Reshaping a Minibinder Against an Emmerichvirinae Phage Protein

The binder covered a long loop and the neighboring strands of its target, a phage protein from Emmerichvirinae. This surface offered leucine and aromatic side chains for packing, interspersed with aspartates, small polar residues and backbone groups available for hydrogen bonding. All structures and outcomes described here were computed, and none was measured in an experiment.

The target, possibly one domain of the protein: MKIKYVNYNYIPVDFHGICLIVPYKFKDGWVAMNDGGTVFAFINRPHSSLGYWLDDKPGFDTETIATVETDIPWCDTIVRVMK

The starting 92-residue binder: SVEERLAAEFLVRVRKAETPQEALAYLEKFVLNYLFAEGREGLIEDFRRFIKERKDDLRSRVAELWRGKRYDELVEYAIEIKDEFLKEIESQ

Structure prediction before any mutation:
Amino acid sequence: MKIKYVNYNYIPVDFHGICLIVPYKFKDGWVAMNDGGTVFAFINRPHSSLGYWLDDKPGFDTETIATVETDIPWCDTIVRVMK
Amino acid sequence: SVEERLAAEFLVRVRKAETPQEALAYLEKFVLNYLFAEGREGLIEDFRRFIKERKDDLRSRVAELWRGKRYDELVEYAIEIKDEFLKEIESQ
């Protein structure tokens, strides 16, 4: 008997010295922190807007990952999930 | 309608937002998705300029409505912003 309700593949990302875990679907994507400390993962490269990051593609190919506290200006936080 | 579908998606997302910045991001995305659905993605840069010029009012109003859990009013506000933008574009 097998039970296979699982499991999302997650991958680690070094977010300015903080290890965050993102779903595998974002492996070729980005993470960035909005003003206020909420980090999102993006499939498409986002740009900074009015205190938040947003891509110019139709739909919502993003996901909330974490809330962090950092001294880095929010608009400088974007990093690639995998190098 | 396209507007009704996108407004429903916006409502779901703003109810789940954790900050007013997220709510504002979802409002911007609502209008962007509307432009895509109408085949008017060429207006995206114009829309960015439109909201940048109104940044303080947008942030203040969205935060007020979202913090008060006035989600239906927030949806109406997003539609008003979309309509106001399109009206301004058509007057040019």
């Amino acid at each position: 008997m097998k039970i296979k309700y699982v499991n999302y593949n997650y991958i680690p990302v070094d977010f300015h010295g903080i290890c965050l875990i993102v779903p595998y679907k974002f492996k070729d994507g980005w993470v960035a922190m909005n003003d206020g400390g909420t980090v999102f993962a993006f499939i498409n490269r986002p740009h900074s807007s009015l205190g938040y990051w947003l891509d110019d593609k139709p739909g919502f190919d993003t996901e909330t990952i974490a809330t962090v506290e950092t001294d880095i200006p929010w608009c400088d936080t974007i990093v690639r999930v995998m190098k | 309608s396209v507007e009704e579908r996108l407004a429903a998606e916006f409502l779901v997302r703003v109810r789940k937002a954790e900050t007013p910045q997220e709510a504002l991001a979802y409002l911007e995305k609502f209008v962007l998705n509307y432009l895509f659905a109408e085949g008017r993605e060429g207006l995206i840069e114009d829309f960015r300029r439109f909201i940048k010029e109104r940044k303080d009012d947008l942030r203040s109003r969205v935060a007020e409505l979202w913090r008060g859990k006035r989600y239906d009013e927030l949806v109406e506000y997003a539609i008003e912003i979309k309509d106001e933008f399109l009206k301004e574009i058509e007057s040019q």

Binder helix 2 made most of the contacts, flanked by helices 1 and 3. Each candidate was made from, and compared with, the best design so far, called the reference. Residues below are the binder's unless identified as the target's.

The first candidate, Leu24Lys/Phe36Val in helix 2, was predicted to be severely damaging. Leu24 had rested against target Leu50 and Tyr52, and Phe36 against target Asp56, Lys57 and Pro58. With nonpolar surface changed at both sites, no reliable binding arrangement emerged, and neither swap could be singled out.

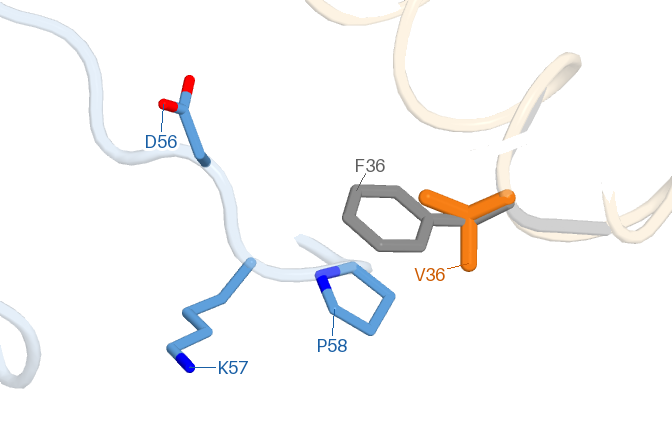
Phe36Val overlaid on the reference pose, with the old side chain gray, the new one orange, and target Asp56, Lys57 and Pro58 blue. These views use one predicted model apiece and draw its polar contacts as dashes; the text goes by what most predictions agree on, which may be fewer bonds.

Ala25Met/Leu32Val, also in helix 2, was predicted to be advantageous and became the reference. Alanine had touched only target Tyr52, whereas the longer methionine also reached target Phe40, plausibly filling space between the rings. Position 32 shifted from target Leu54 to Asp56. That aspartate also gained packing from binder Ile44 and lost a close, like-charged neighbor in binder Glu45.

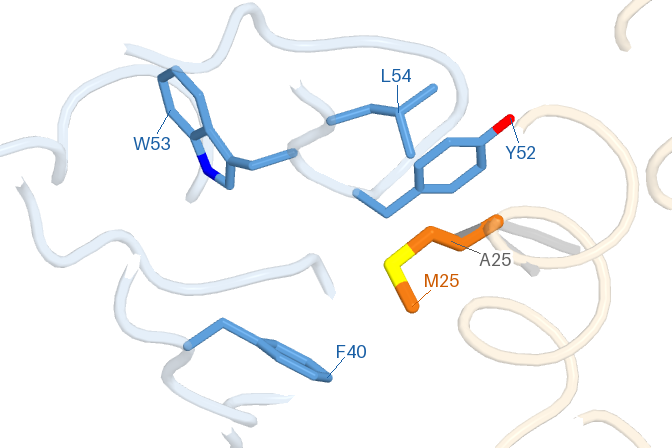
Ala25Met beside target Phe40 and Tyr52.

For Lys29Arg/Phe36Met, the prediction was strongly damaging. Lys29, midway along helix 2, had lain against target Leu54 and Phe60, formed a salt bridge with target Asp55, and hydrogen-bonded to the target backbone at Asp55, Lys57 and Gly59. The candidate could not be placed with confidence. Arginine's broader tip may have fitted poorly, although the Phe36 ring was lost too.

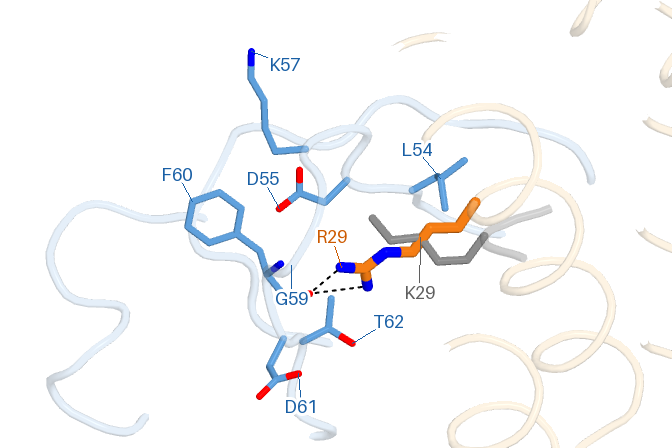
Lys29Arg among target Leu54, Asp55, Lys57, Gly59 and Phe60.

Lys29Glu/Phe36Trp was likewise predicted to be very damaging, and gave no dependable pose. Glutamate cannot donate lysine's hydrogen bonds and would probably repel target Asp55, but the bulky tryptophan might also have contributed.

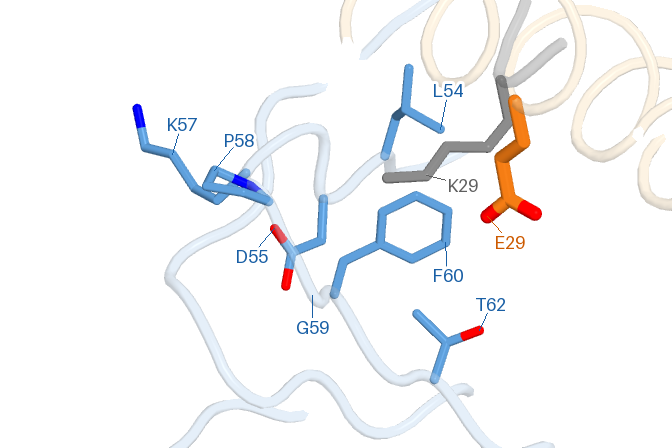
Lys29Glu near target Asp55, Lys57 and Gly59.

Glu9Ala/Met25Ala came out as damaging in the prediction. Position 9 in helix 1 lost its contact with target Phe60, while position 25 kept target Tyr52 but no longer reached Phe40. Either shortening could have mattered, since each withdrew packing from an aromatic ring.

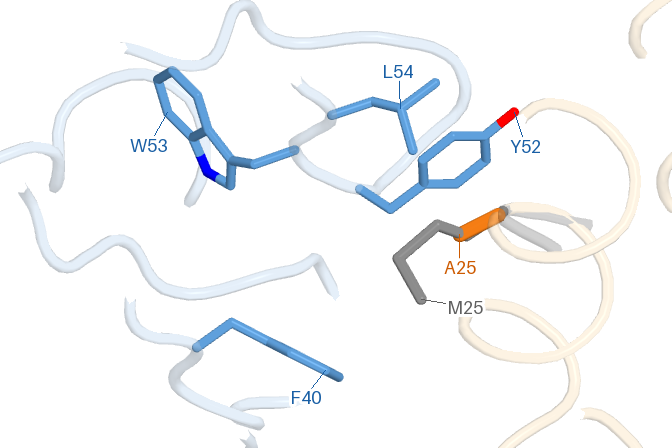
Met25Ala with target Phe40 and Tyr52.

A heavily damaging effect was predicted for Gln21Glu/Glu28Ala. In helix 2, Gln21 had only grazed target Asp35, Gly51 and Tyr52, while Glu28 had hydrogen-bonded to target Ser49 and Tyr52. No convincing complex was obtained. Losing those bonds and placing an acid near target Asp35 were both possible causes.

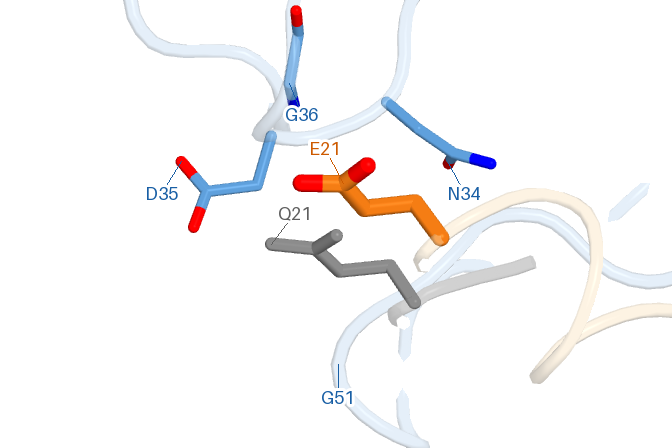
Gln21Glu near target Asn34, Asp35, Gly36 and Gly51.

The adjacent swaps Met25Lys/Tyr26Leu were predicted to be severely damaging. Met25 had covered target Phe40 and Tyr52, and Tyr26 had met target Phe60. The new binder's position was uncertain, perhaps because this aromatic surface accommodated a charge poorly or missed its partner ring.

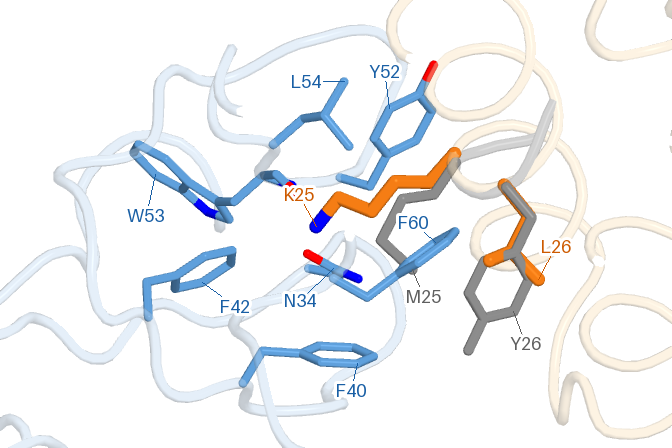
Met25Lys/Tyr26Leu overlaid on the reference pose, with target Phe40, Tyr52 and Phe60.

With Phe36His/Arg59Lys the prediction was advantageous, and both swaps were carried forward. Histidine kept a flat ring against target Pro58 and added a hydrogen bond to the backbone of target Asp56, which phenylalanine's side chain cannot make. In helix 3, position 59 exchanged a backbone hydrogen bond with target Leu50 for packing against that residue. The two contributions were not separated.

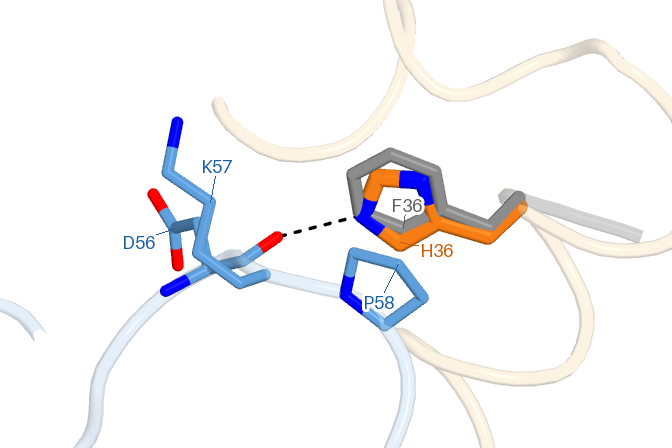
Phe36His beside target Asp56, Lys57 and Pro58.

Arg48Leu/Ile51Val, in helix 3, was predicted to be highly damaging. Arg48 had hydrogen-bonded to target His47 and formed a salt bridge with target Asp56, whereas leucine merely brushed target His47 and Leu54. Valine preserved the packing on target Leu50, so the lost polar contacts seemed the likelier cause.

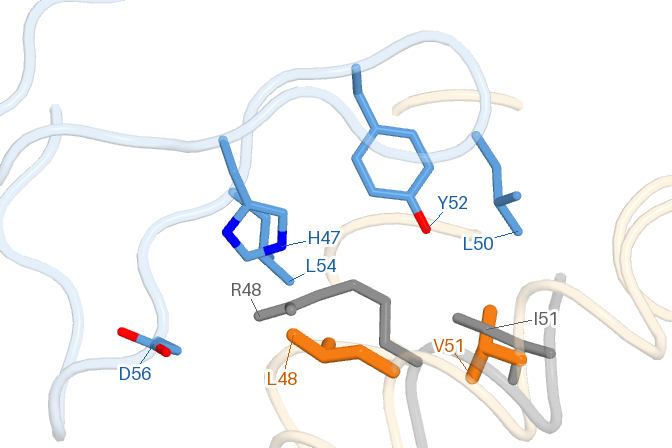
Arg48Leu/Ile51Val with target His47, Leu50 and Asp56.

Glu22Asp/Ile51Met was predicted to be strongly advantageous and became the new reference. Near the start of helix 2, Glu22 had simply leaned on target Phe40. Aspartate kept that contact and hydrogen-bonded to target Asn34 and Thr38, suggesting that the shorter chain positioned its carboxylate better. Met51 still contacted target Leu50, though binder Leu24 no longer did. Thr19 and Gln21 also settled against target Gly36 and Asp35, respectively.

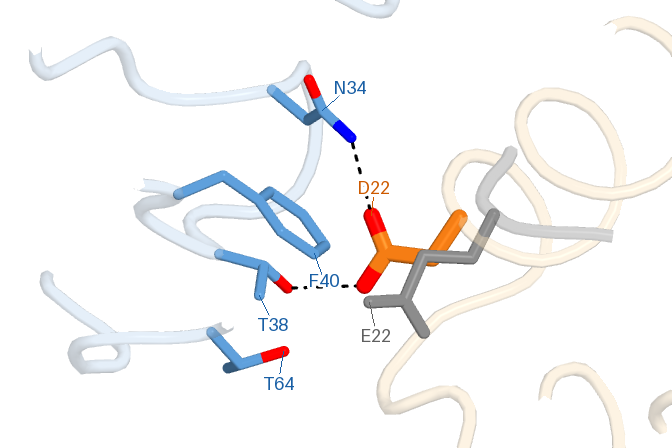
Glu22Asp beside target Asn34, Thr38 and Phe40.

Leu24Lys/Glu28Ala was predicted to be tolerated, leaving the reference unchanged. Alanine gave up the hydrogen bonds to target Ser49 and Tyr52. Lysine kept position 24's contact with target Tyr52, and both packed against target Leu50 and bonded to its backbone, while binder Met51 and Lys59 lost touch with that leucine. Gains may have balanced losses. Each swap had earlier belonged to a severely damaging pair, so partners or background apparently mattered.

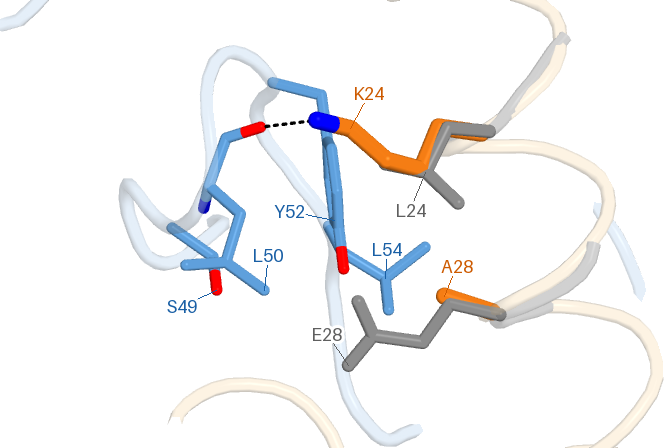
Leu24Lys/Glu28Ala with target Ser49, Leu50 and Tyr52.

The prediction for Lys29Tyr/Ile44Val was damaging. Tyrosine retained packing on target Leu54 and Phe60 and the bond to the backbone of target Asp55, but lacked the salt bridge and the bonds to target Lys57 and Gly59. Position 44 in helix 3 still touched target Asp56, pointing tentatively to the missing lysine amine.

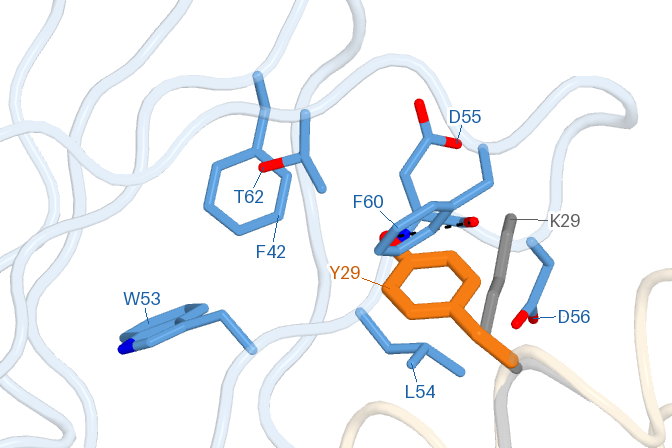
Lys29Tyr among target Leu54, Asp55 and Phe60.

Arg13Pro/Gln21Ser was computed to be neutral and was not kept. Proline often disturbs helices, yet here in helix 1 it touched target Phe60 as arginine had. Serine replaced packing on target Asp35 with a hydrogen bond, without evident net benefit.

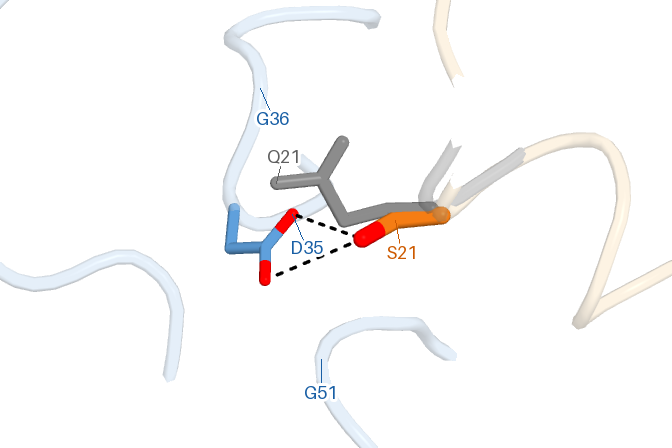
Gln21Ser near target Asp35 and Gly36.

Asp22Ser/Tyr26Trp was predicted to be damaging. Serine scarcely reached target Asn34, Thr38 and Phe40, forfeiting aspartate's hydrogen bonds, while tryptophan stayed on target Phe60. Lys29 also lost its bond to target Gly59. New contacts elsewhere, with target Phe60 and Thr64, apparently did not compensate.

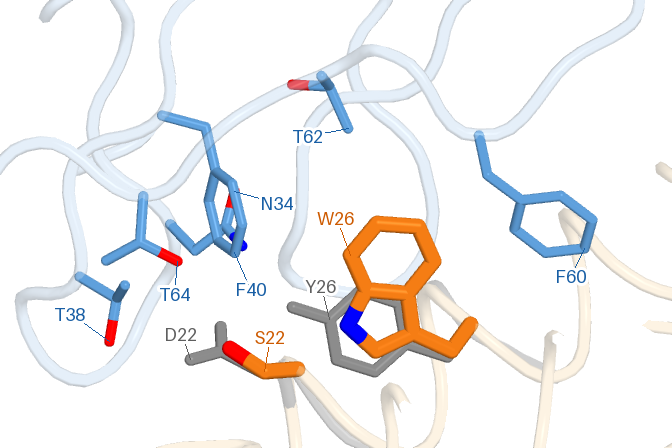
Asp22Ser/Tyr26Trp with target Asn34, Thr38, Phe40 and Phe60.

Lys29Tyr/Val32Arg was tolerated in the prediction, and the reference stood. Tyrosine again shed most of lysine's polar contacts. However, where valine had only packed against target Asp56, arginine supplied the salt bridge to target Asp55 and bonds to the target backbone at Asp55, Lys57 and Gly59. A positive group one helical turn away seemed able to take over lysine's role.

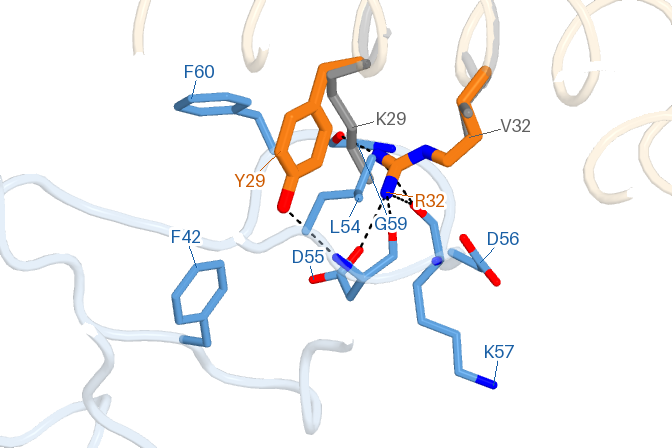
Lys29Tyr/Val32Arg beside target Asp55, Asp56, Lys57 and Gly59.

A damaging outcome was predicted for Asn33Ser/His36Met in helix 2. Serine kept the backbone bond to target Gly59 but lost the packing there. Methionine lay along target Asp56, Lys57 and Pro58 without histidine's hydrogen bond, and Val32 and Ile44 lost contact with target Asp56. Despite added contacts at target Phe60, the hold on this loop probably loosened.

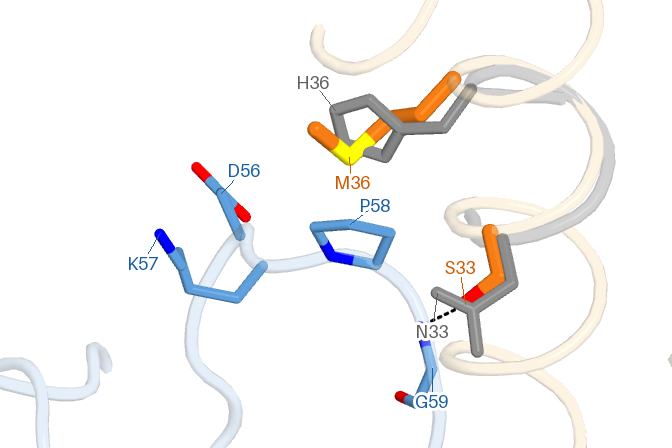
Asn33Ser/His36Met with target Asp56, Lys57, Pro58 and Gly59.

Glu18Phe/Gln21Ala was predicted to be tolerated but was not adopted. In the loop before helix 2, phenylalanine packed against target Thr67, which glutamate had hardly touched, and alanine maintained contact with target Asp35. Extra packing at this edge seemed to offer little.

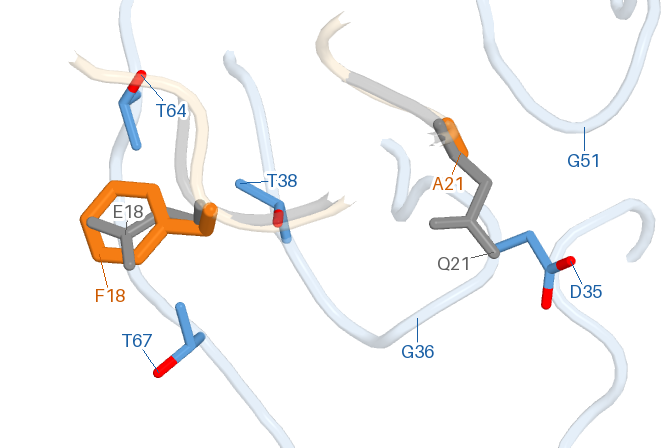
Glu18Phe/Gln21Ala near target Asp35, Thr38 and Thr67.

Asp22Leu/Lys55Glu was modelled as damaging. Leucine, shaped much like aspartate but nonpolar, retained target Phe40 and lost the bonds to target Asn34 and Thr38. Position 55 in helix 3 still packed against target Leu50. As with serine at position 22, the missing bonds were a plausible cause, though the charge reversal could have contributed.

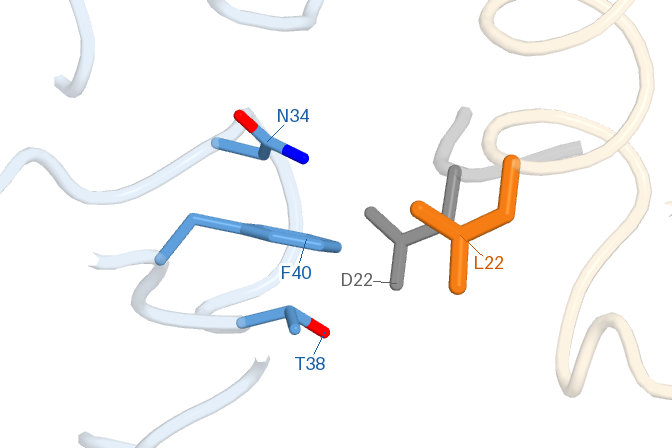
Asp22Leu beside target Asn34, Thr38 and Phe40.

Glu28Arg/Arg48Asp was predicted to be severely damaging. Arg28 abandoned target Ser49 and Tyr52 for a salt bridge with target Asp56 and a backbone bond to target Asp55. Asp48 lost target His47 and put a negative charge beside target Asp56, probably turning attraction into repulsion. Farther away, Asp22 lost its bond to target Asn34.

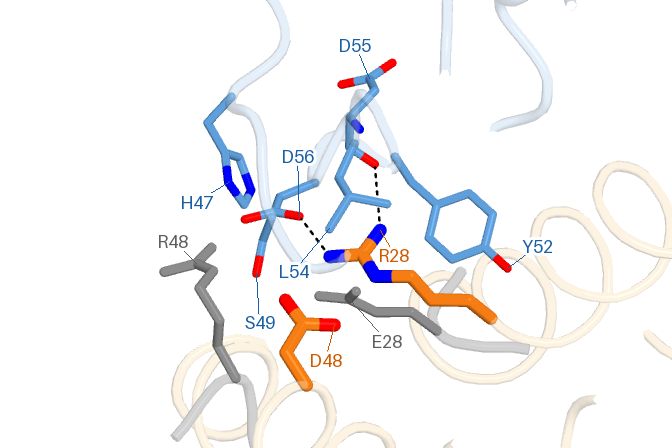
Glu28Arg/Arg48Asp among target His47, Ser49, Tyr52 and Asp56.

The best design overall carried Glu22Asp/Ala25Met/Leu32Val/Phe36His/Ile51Met/Arg59Lys. Together these swaps were predicted to be strongly advantageous over the start, and the interface was modelled with confidence.

The final sequence: SVEERLAAEFLVRVRKAETPQDALMYLEKFVVNYLHAEGREGLIEDFRRFMKERKDDLKSRVAELWRGKRYDELVEYAIEIKDEFLKEIESQ

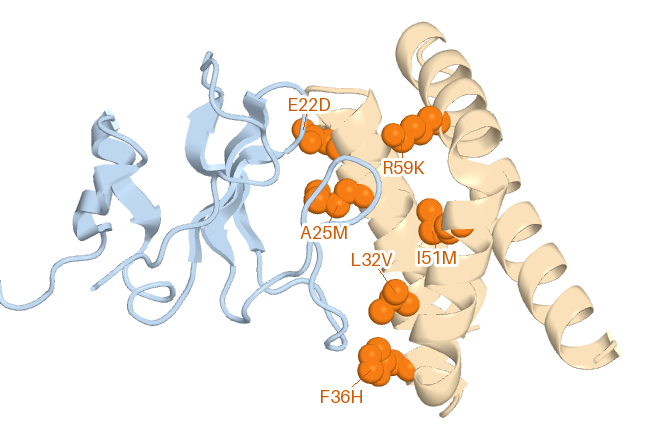
The final complex, with the target pale blue, the binder pale orange and the changed side chains as orange spheres.

Because swaps came in pairs, preferences at single positions remained inferences. Along helix 2, the predictions favored aspartate at 22 to bond with target Asn34 and Thr38, methionine at 25 to span target Phe40 and Tyr52, and an aromatic residue at 26 against target Phe60. They favored a positive hydrogen-bond donor for target Asp55 and the nearby backbone, either lysine at 29 or arginine at 32 alongside Tyr29, and a ring capable of hydrogen bonding at 36. From helix 3, they favored arginine at 48 for target His47 and Asp56, with packing around target Leu50.

Positions 13, 18 and 21 accepted some variety, and Glu28 was dispensable when Lys24 accompanied its change to alanine. The predictions argued against acids at 21, 29 or 48 facing the target's aspartates, against alanine or lysine at 25, and against giving up the polar contacts of 22, 29, 36 or 48 with nothing to replace them.